# Tuning an antibody against ribosomal protein uL18

The target is uL18, a protein of the large ribosomal subunit, from Candidatus Berkelbacteria. Its site comprises a helix rich in lysine and glutamate, a neighbouring strand and nearby loops.

Target sequence: MTRKNIRKIGVKNKIGQTMRPKLYVFRSNKEIYAQIIDGRSGKILVSASSLKIQDKKNKTQVAKIVGQKLAEKAKEASISQVIFNRRGYKYHGRVAALAEGARQSGLKF

The binder is an antibody Fv, starting as: VH: QVQLVQSGAEVKKPGASVKVSCKAFGYDFIDSFLHWVRQAPGQGLEWVGWIDPEFGTTRYAQKFQGRVTMTRDTSISTAYMELSRLRSDDTAVYYCARFRRGEGELRSSWGQGTMVTVSS VL: DIQMTQSPSSVSASVGDRVTIACQASQYSTSPANWYQQRPGKAPQLLIYKTSYLYSGVPSRFSGSGSGTDFTLTINSLQPEDFATYYCQQLDYGALTFGGGTKLEIK

Backbone model:
């Protein structure tokens, strides 16, 4: 179902507007991850995670740091604007903190 | 400051492989992408690809897809580019390079280059 | 993905001349263009970033402009040290693309 709908939507949309890179957030109980995916090719452009952050006591602050790191790497790849995809998670807690950190470091969405 | 130090020149026969190293100093190796760019004698600059040292993820220019492999060893802050099935038109200087965008200014740091000569 | 077409491939000019170098991307991108200068045997050095901003230490006789797919480097009042090869470059979604280069030679 979604495969055909995704192809139809992609074909109808102008290159550059709806094919903007997409920011995906993934989380587990212990870790948070973010990726920016090329809307045209589906390839990973930028990744950041909490895996190598030593002090993980404050999960919300850790998520913010991951968002900041993601945005810094996005600048290196000349990515300034993305479409945010929270992957069905509610926009609060760690997901919101990651988004806030990314915006604070200059990523637009 | 930022310094990228590459391995020495290589002479190879057609069909062989070459692996060039690039050791990073002066920044946290995993915090930014490392690019590989080559330049054949008398020719222009040609992008080969990049590696994200944190995750080992890569992107290669279409021309090199299937022949290039980029890896890294984060414990020694070193990236590697391996090019296989060498042919004479792979003769070039191979550079590693880092491009850091701050809020105002692009910064670029280039290794010294590694000459790879492919001859029969 | 993006190809950069640079023209002319070479130009002969005299000290004091004004030279314009053009660069065209094969498809539209919101990414800005950068310009590099390269002397023989040396790594490229950044001149212009974000299409029109001078890198630190670059003389004001260099200027960049453009938008969309069309970008221009202009050198006003050429000096002897400006005879080199110039490259345009885009960094688009992580991929670097260089123009073919313009060799600027003394007439």
């Amino acid at each position: 179902m979604t495969r055909k709908n995704i192809r139809k939507i992609g074909v109808k949309n102008k290159i550059g507007q709806t094919m903007r890179p997409k920011l995906y957030v993934f989380r587990s109980n212990k870790e948070i991850y973010a990726q920016i995916i090329d809307g045209r090719s589906g390839k990973i452009l930028v990744s950041a995670s909490s895996l190598k952050i030593q002090d993980k006591k404050n999960k919300t602050q850790v998520a913010k740091i991951v968002g900041q790191k993601l945005a810094e790497k996005a600048k290196e790849a000349s990515i300034s604007q993305v479409i945010f995809n929270r992957r069905g998670y509610k926009y609060h807690g760690r997901v919101a903190a990651l988004a806030e950190g990314a915006r604070q470091s200059g990523l637009k969405f | 400051q930022v310094q990228l130090v590459q391995s020495g020149a290589e002479v190879k026969k057609p069909g062989a492989s070459v692996k060039v190293s690039c050791k990073a100093f002066g920044y946290d190796f995993i915090d930014s992408f490392l690019h590989w760019v080559r330049q054949a004698p008398g020719q222009g600059l040609e992008w080969v690809g990049w590696i994200d040292p944190e995750f080992g993820t890569t992107r290669y220019a279409q021309k090199f897809q299937g022949r290039v492999t980029m890896t890294r060893d984060t414990s020694i802050s070193t990236a590697y580019m391996e090019l296989s099935r060498l042919r004479s038109d792979d003769t070039a200087v191979y550079y590693c390079a880092r491009f850091r965008r701050g809020e105002g200014e692009l910064r670029s740091s280039w290794g010294q280059g590694t000459m790879v000569t492919v001859s029969s | 993905d993006i190809q950069m077409t640079q023209s002319p491939s070479s130009v002969s000019a005299s000290v004091g001349d004004r030279v314009t170098i053009a660069c065209q991307a094969s498809q539209y991108s919101t990414s800005p263009a950068n310009w590099y200068q390269q002397r023989p045997g040396k790594a490229p050095q950044l001149l212009i970033y974000k299409t029109s901003y001078l890198y630190s230490g670059v003389p004001s006789r260099f200027s960049g402009s453009g938008s969309g797919t069309d970008f221009t480097l202009t050198i006003n009042s050429l000096q002897p040290e400006d005879f080199a090869t110039y490259y345009c470059q885009q960094l688009d979604y992580g991929a670097l693309t260089f123009g073919g280069g313009t060799k600027l030679e003394i007439k």

Numbering is sequential along each chain. All structures and changes in binding come from computation, not measurement. Each mutant is built on, and compared with, the current lead, initially the starting design.

## Heavy-chain Ile30Thr and Ser32Arg, light-chain Tyr93Glu

Problem: Are these mutations likely to reinforce the interaction?

Solution: Yes, likely reinforced, and this mutant becomes the current lead. Heavy-chain Thr30 hydrogen-bonds to target Lys52, which isoleucine only grazes, while heavy-chain Arg32 brushes target Glu72 and Glu76. Light-chain Glu93 gives up tyrosine's packing against target Pro21 and Arg40 and its backbone bond to Ala77. The threonine hydroxyl may help, but no mutation is isolated.

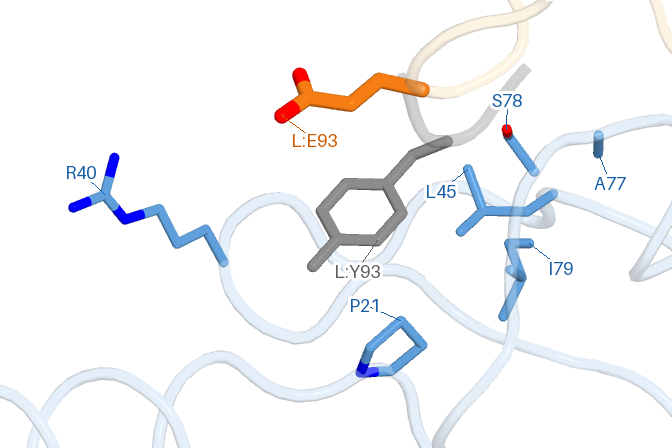
Light-chain Tyr93Glu, old side chain gray and new orange, with target residues including Pro21, Arg40 and Ala77 in blue. Only one of the repeated predictions is pictured each time, with dashes for its possible hydrogen bonds; some don't hold up in repeat predictions, and the text doesn't count them.

## Heavy-chain Glu103Ser

Problem: In predicted binding, is this mutant an improvement or a regression?

Solution: A regression, so glutamate stays. Neither side chain steadily touches the target, leaving the loss unexplained by contacts.

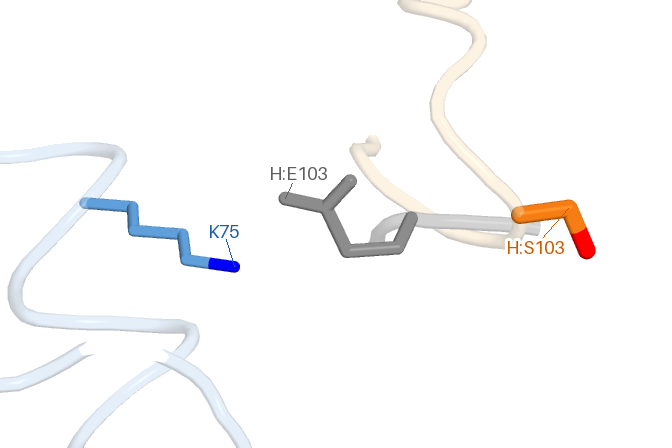
Heavy-chain Glu103Ser with target Lys75.

## Heavy-chain Glu54Asp, light-chain Leu91Asp and Glu93Ser

Problem: In which direction do these mutations push modelled binding?

Solution: Nowhere; it stays about level, and none is kept. Heavy-chain Asp54 retains the salt bridge to target Lys73 and trades Lys69 for Lys52. Light-chain Asp91 still hydrogen-bonds to target Ser78 but loses leucine's packing, while light-chain position 93 remains marginal. Gains and losses may cancel.

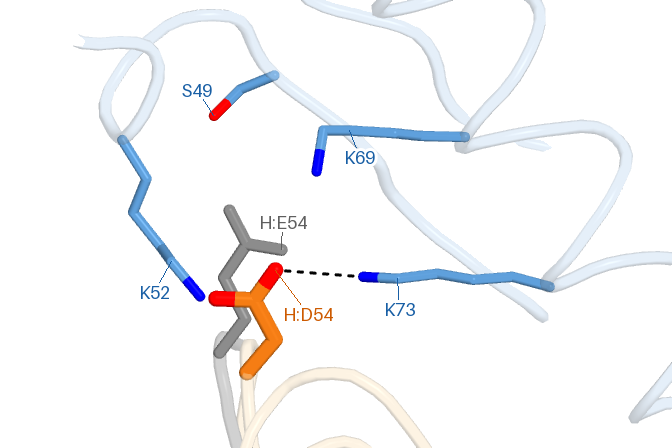
Heavy-chain Glu54Asp with target Lys52, Lys69 and Lys73.

## Heavy-chain Arg32Tyr, Glu54Trp and Phe55Asn

Problem: Is this trio likely to strengthen the interaction?

Solution: No, it likely undermines it severely and is dropped. No reliable pose emerges, so new contacts are unknown. Tryptophan cannot reproduce glutamate's salt bridges to target Lys69 and Lys73, though either accompanying mutation could also be responsible.

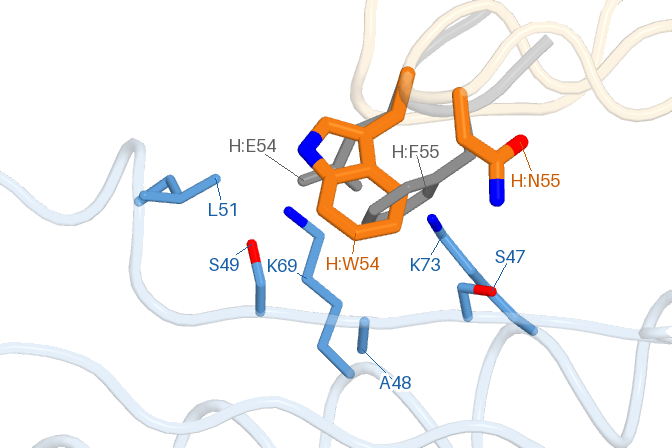
Heavy-chain Glu54Trp and Phe55Asn, overlaid on the earlier pose, with target Ser47, Lys69 and Lys73.

## Heavy-chain Arg32Tyr

Problem: Alone, is this mutation an improvement or a regression in computed binding?

Solution: A large regression, so arginine stays. Arginine only skims target Glu72 and Glu76, yet the tyrosine mutant cannot be placed with confidence. Since serine and arginine both fit here, the rigid, bulky ring may be the trouble. It could also suffice to explain the previous result.

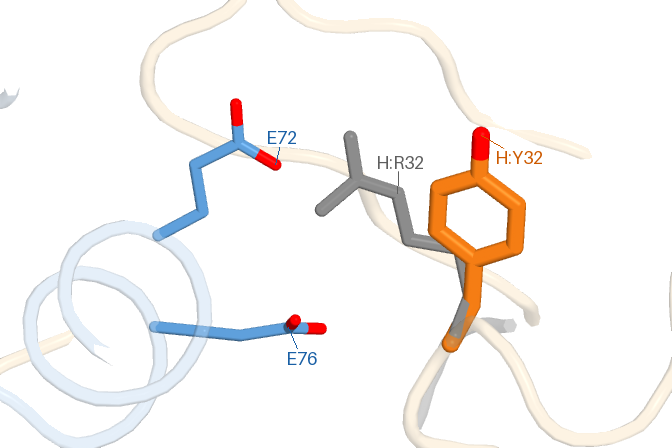
Heavy-chain Arg32Tyr, overlaid on the earlier pose, with target Glu72 and Glu76.

## Heavy-chain Glu54Asp and Phe55Ser

Problem: Which way does this pair move predicted binding?

Solution: Sharply upward, and both join the current lead. Heavy-chain Asp54 loses the bridge to target Lys69 but keeps that to Lys73, packs against it and gains a backbone hydrogen bond with Lys52. Heavy-chain Ser55 surrenders phenylalanine's packing on target Ser47 and Ala48. Nearby, heavy-chain Asp52 settles against target Lys73, and heavy-chain Thr57 hydrogen-bonds to target Ser47. Smaller side chains plausibly let this loop, CDR-H2, seat better, although neither mutation is tested alone.

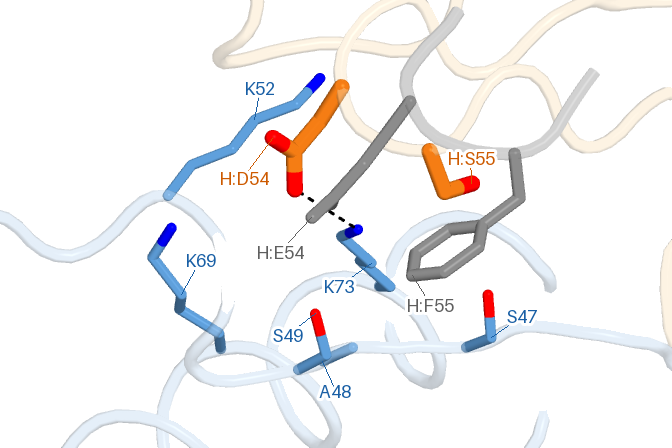
Heavy-chain Glu54Asp and Phe55Ser with target Ser47, Lys52 and Lys73.

## Heavy-chain Asp52Phe and Arg101Lys, light-chain Glu93Ile

Problem: Is the interaction likely to be reinforced by these mutations?

Solution: No, likely badly undermined, and the current lead stands. In that lead, heavy-chain Asp52 and Arg101 form salt bridges with target Lys73 and Glu72 respectively, while light-chain Glu93 now lies against target Pro21 and Ile79, with backbone bonds to Ala77 and Ser78. The mutant has no trustworthy pose; losing aspartate's charge is one possible cause.

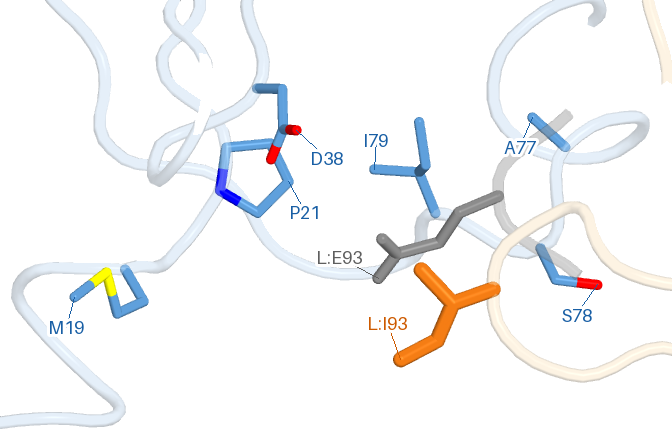
Light-chain Glu93Ile with target Pro21, Ala77, Ser78 and Ile79.

## Light-chain Ser31Thr

Problem: Is this mutant expected to bind better or worse than the current lead?

Solution: Much worse, so serine stays. Its faint contact with target Ser78 disappears with threonine, which hardly explains so large a loss.

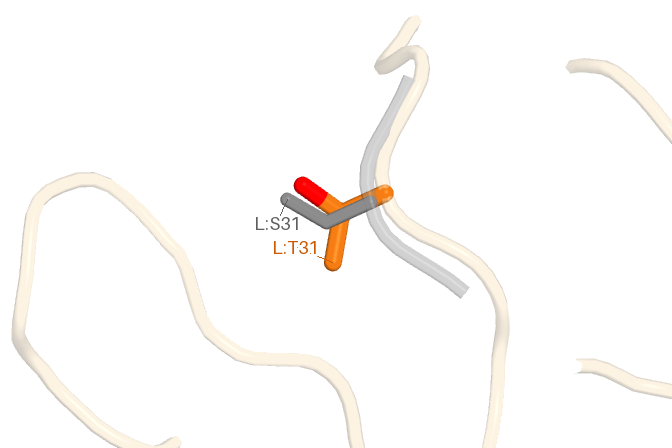
Light-chain Ser31Thr, with the old binder overlaid on the new pose.

## Light-chain Thr30Gly

Problem: In which direction does this mutation push computed binding?

Solution: Steeply downward, and it is discarded. Neither residue holds a target contact, but the pose shifts. Heavy-chain Phe33 and Asp54 lose their grip on target Lys73, while heavy-chain Thr30 gains a backbone bond to it and heavy-chain Asp31 bridges to target Lys69. Glycine's flexibility may loosen a loop that helps orient the antibody.

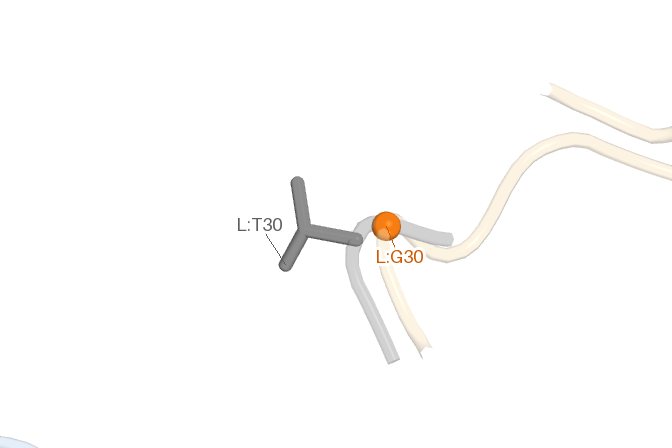
Light-chain Thr30Gly, with the old binder overlaid on the new pose.

## Heavy-chain Asp52Thr, light-chain Glu93Asp

Problem: Is this pair likely to reinforce the interaction?

Solution: No, it likely weakens it greatly, and neither is kept. The pose is uncertain. Threonine cannot make aspartate's salt bridge to target Lys73, and the shorter light-chain Asp93 may reach target Pro21 and Ile79 less well.

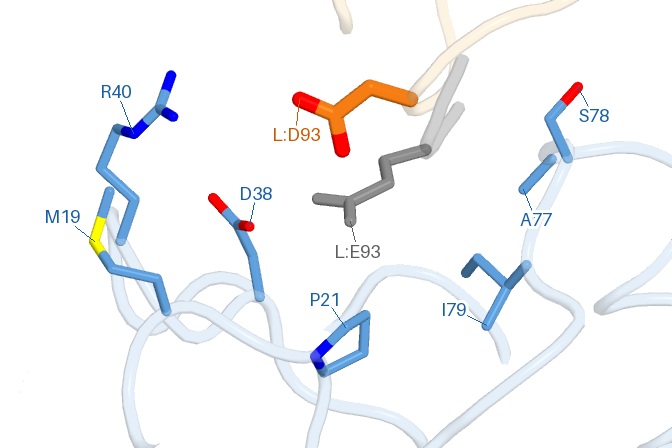
Light-chain Glu93Asp with target Pro21, Asp38 and Ile79.

## Heavy-chain Asp52Ala and Arg59Asn

Problem: For predicted binding, is this an improvement or a regression?

Solution: A large regression, so both are dropped. Removing arginine should ease repulsion from target Lys43, but alanine forfeits the bridge to target Lys73, and no dependable pose results. Every mutant lacking heavy-chain Asp52 fares poorly, which suggests its charge matters, though other mutations always accompany its loss.

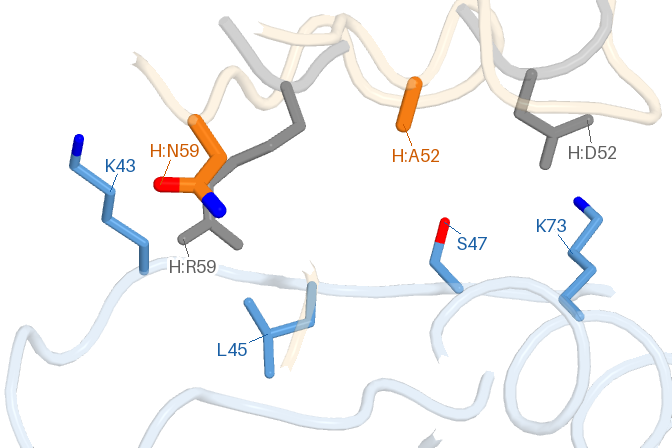
Heavy-chain Asp52Ala and Arg59Asn with target Lys43 and Lys73.

## Heavy-chain Thr58Asp

Problem: Where does this mutation push modelled binding?

Solution: Nowhere appreciable, and threonine stays. Neither residue engages the target steadily, so the added charge presumably finds no partner.

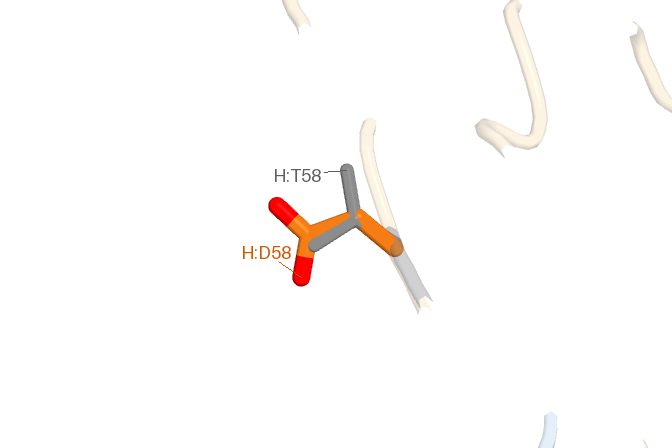
Heavy-chain Thr58Asp, with no target residue near enough to draw.

## Heavy-chain Arg101Thr

Problem: Is this mutation likely to reinforce the interaction?

Solution: No, likely left as is, and arginine stays. Arginine rests against target Glu72 and Glu76 and forms a salt bridge with Glu72, whereas threonine merely brushes target Lys75, Glu76 and Ser78. That bridge may earn little once the costs of shedding water and ordering a long side chain are paid.

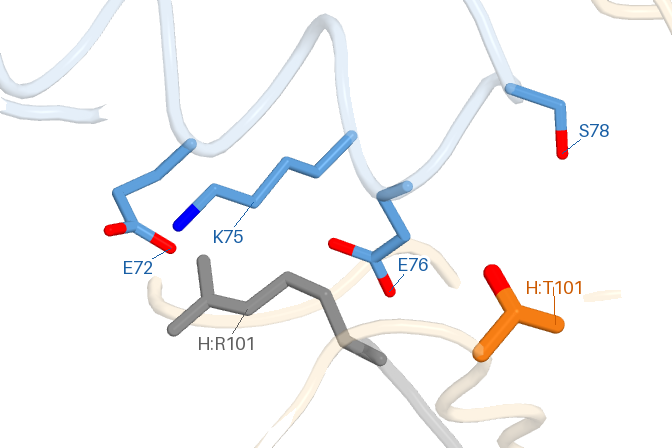
Heavy-chain Arg101Thr with target Glu72, Lys75 and Glu76.

## Heavy-chain Phe33Arg and Asp54Tyr

Problem: Does expected binding improve or regress in this mutant?

Solution: It regresses heavily, and the current lead stands. The mutations remove a ring packed against target Val46, Lys73 and Glu76, and an acid paired with Lys73. Arginine might also repel that lysine, but without a credible pose this remains inference.

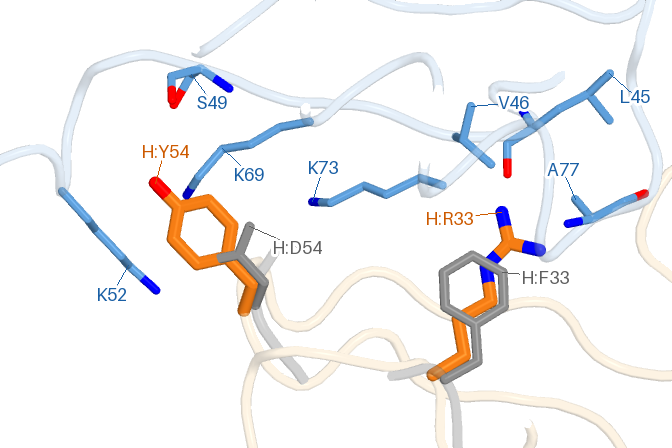
Heavy-chain Phe33Arg and Asp54Tyr, overlaid on the earlier pose, with target Val46, Lys52 and Lys73.

## Heavy-chain Phe33His and Arg101Ser, light-chain Leu91Tyr

Problem: Which way do these mutations drive predicted binding?

Solution: Far downward, and none is kept. The mutant's placement is unresolved. Histidine is more polar than the phenylalanine lying on the target helix, and tyrosine may crowd leucine's place against target Ala77 and Ser78. Because heavy-chain position 101 tolerates threonine, suspicion falls mainly on those two mutations.

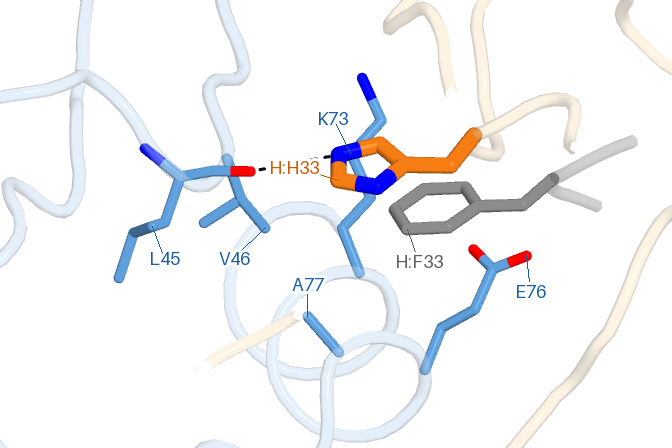
Heavy-chain Phe33His with target Val46, Lys73 and Glu76.

## Heavy-chain Thr57Val

Problem: Is the interaction likely to be reinforced by this mutation?

Solution: Yes, likely reinforced, and valine joins the current lead. Threonine's hydrogen bond to target Ser47 gives way to packing against target Ile44, while heavy-chain Ser55 now rests on Ser47. Swapping a hydroxyl for a methyl preserves the branched shape and probably suits the nonpolar isoleucine better.

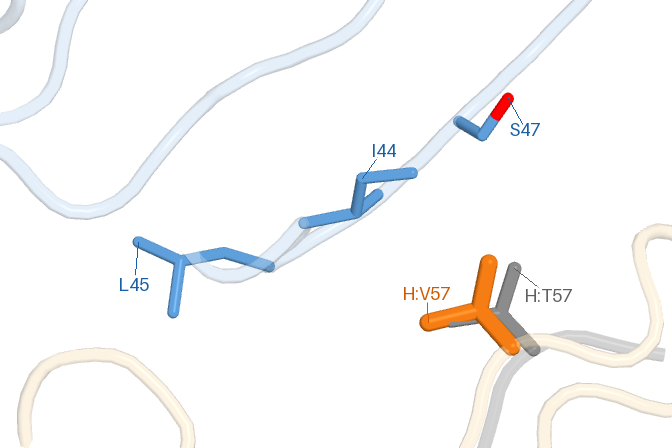
Heavy-chain Thr57Val with target Ile44, Leu45 and Ser47.

## What this target wants

The best design overall carries heavy-chain Ile30Thr, Ser32Arg, Glu54Asp, Phe55Ser and Thr57Val with light-chain Tyr93Glu. It has a confidently modelled interface and is predicted to bind far better than the start.

Final sequence: VH: QVQLVQSGAEVKKPGASVKVSCKAFGYDFTDRFLHWVRQAPGQGLEWVGWIDPDSGVTRYAQKFQGRVTMTRDTSISTAYMELSRLRSDDTAVYYCARFRRGEGELRSSWGQGTMVTVSS VL: DIQMTQSPSSVSASVGDRVTIACQASQYSTSPANWYQQRPGKAPQLLIYKTSYLYSGVPSRFSGSGSGTDFTLTINSLQPEDFATYYCQQLDEGALTFGGGTKLEIK

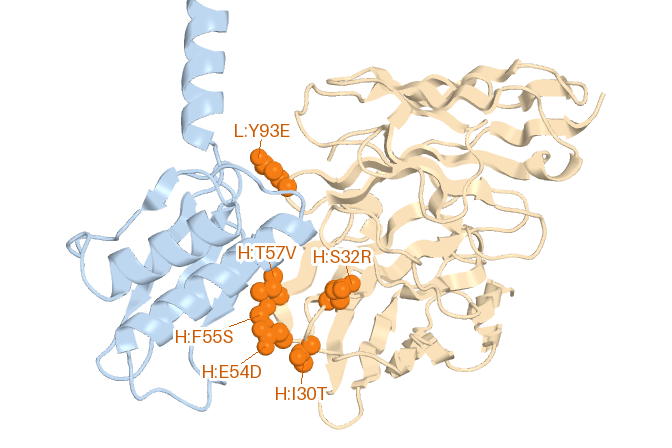
The final complex, target pale blue and binder pale orange, with mutated side chains as orange spheres.

On the heavy chain, the predictions favor short acids at positions 52 and 54: both pair with target Lys73, and the latter also with Lys52 and Lys69. They favor phenylalanine at 33 against the helix, arginine at 32 beside target Glu76, a small residue at 55 beside target Ser47, and a nonpolar one at 57 against target Ile44. Heavy-chain Arg101 looks replaceable despite its salt bridges.

On the light chain, they favor leucine at 91 against target Ala77 and Ser78, with Glu93 and Gly94 holding the same stretch through backbone hydrogen bonds.

The predictions disfavor tyrosine at heavy-chain position 32 and, on evidence from combined mutations only, replacing heavy-chain Phe33 or Asp52 or putting an aromatic ring at 54. They also favor leaving light-chain Thr30 and Ser31 and heavy-chain Glu103 alone, even though these scarcely meet the target.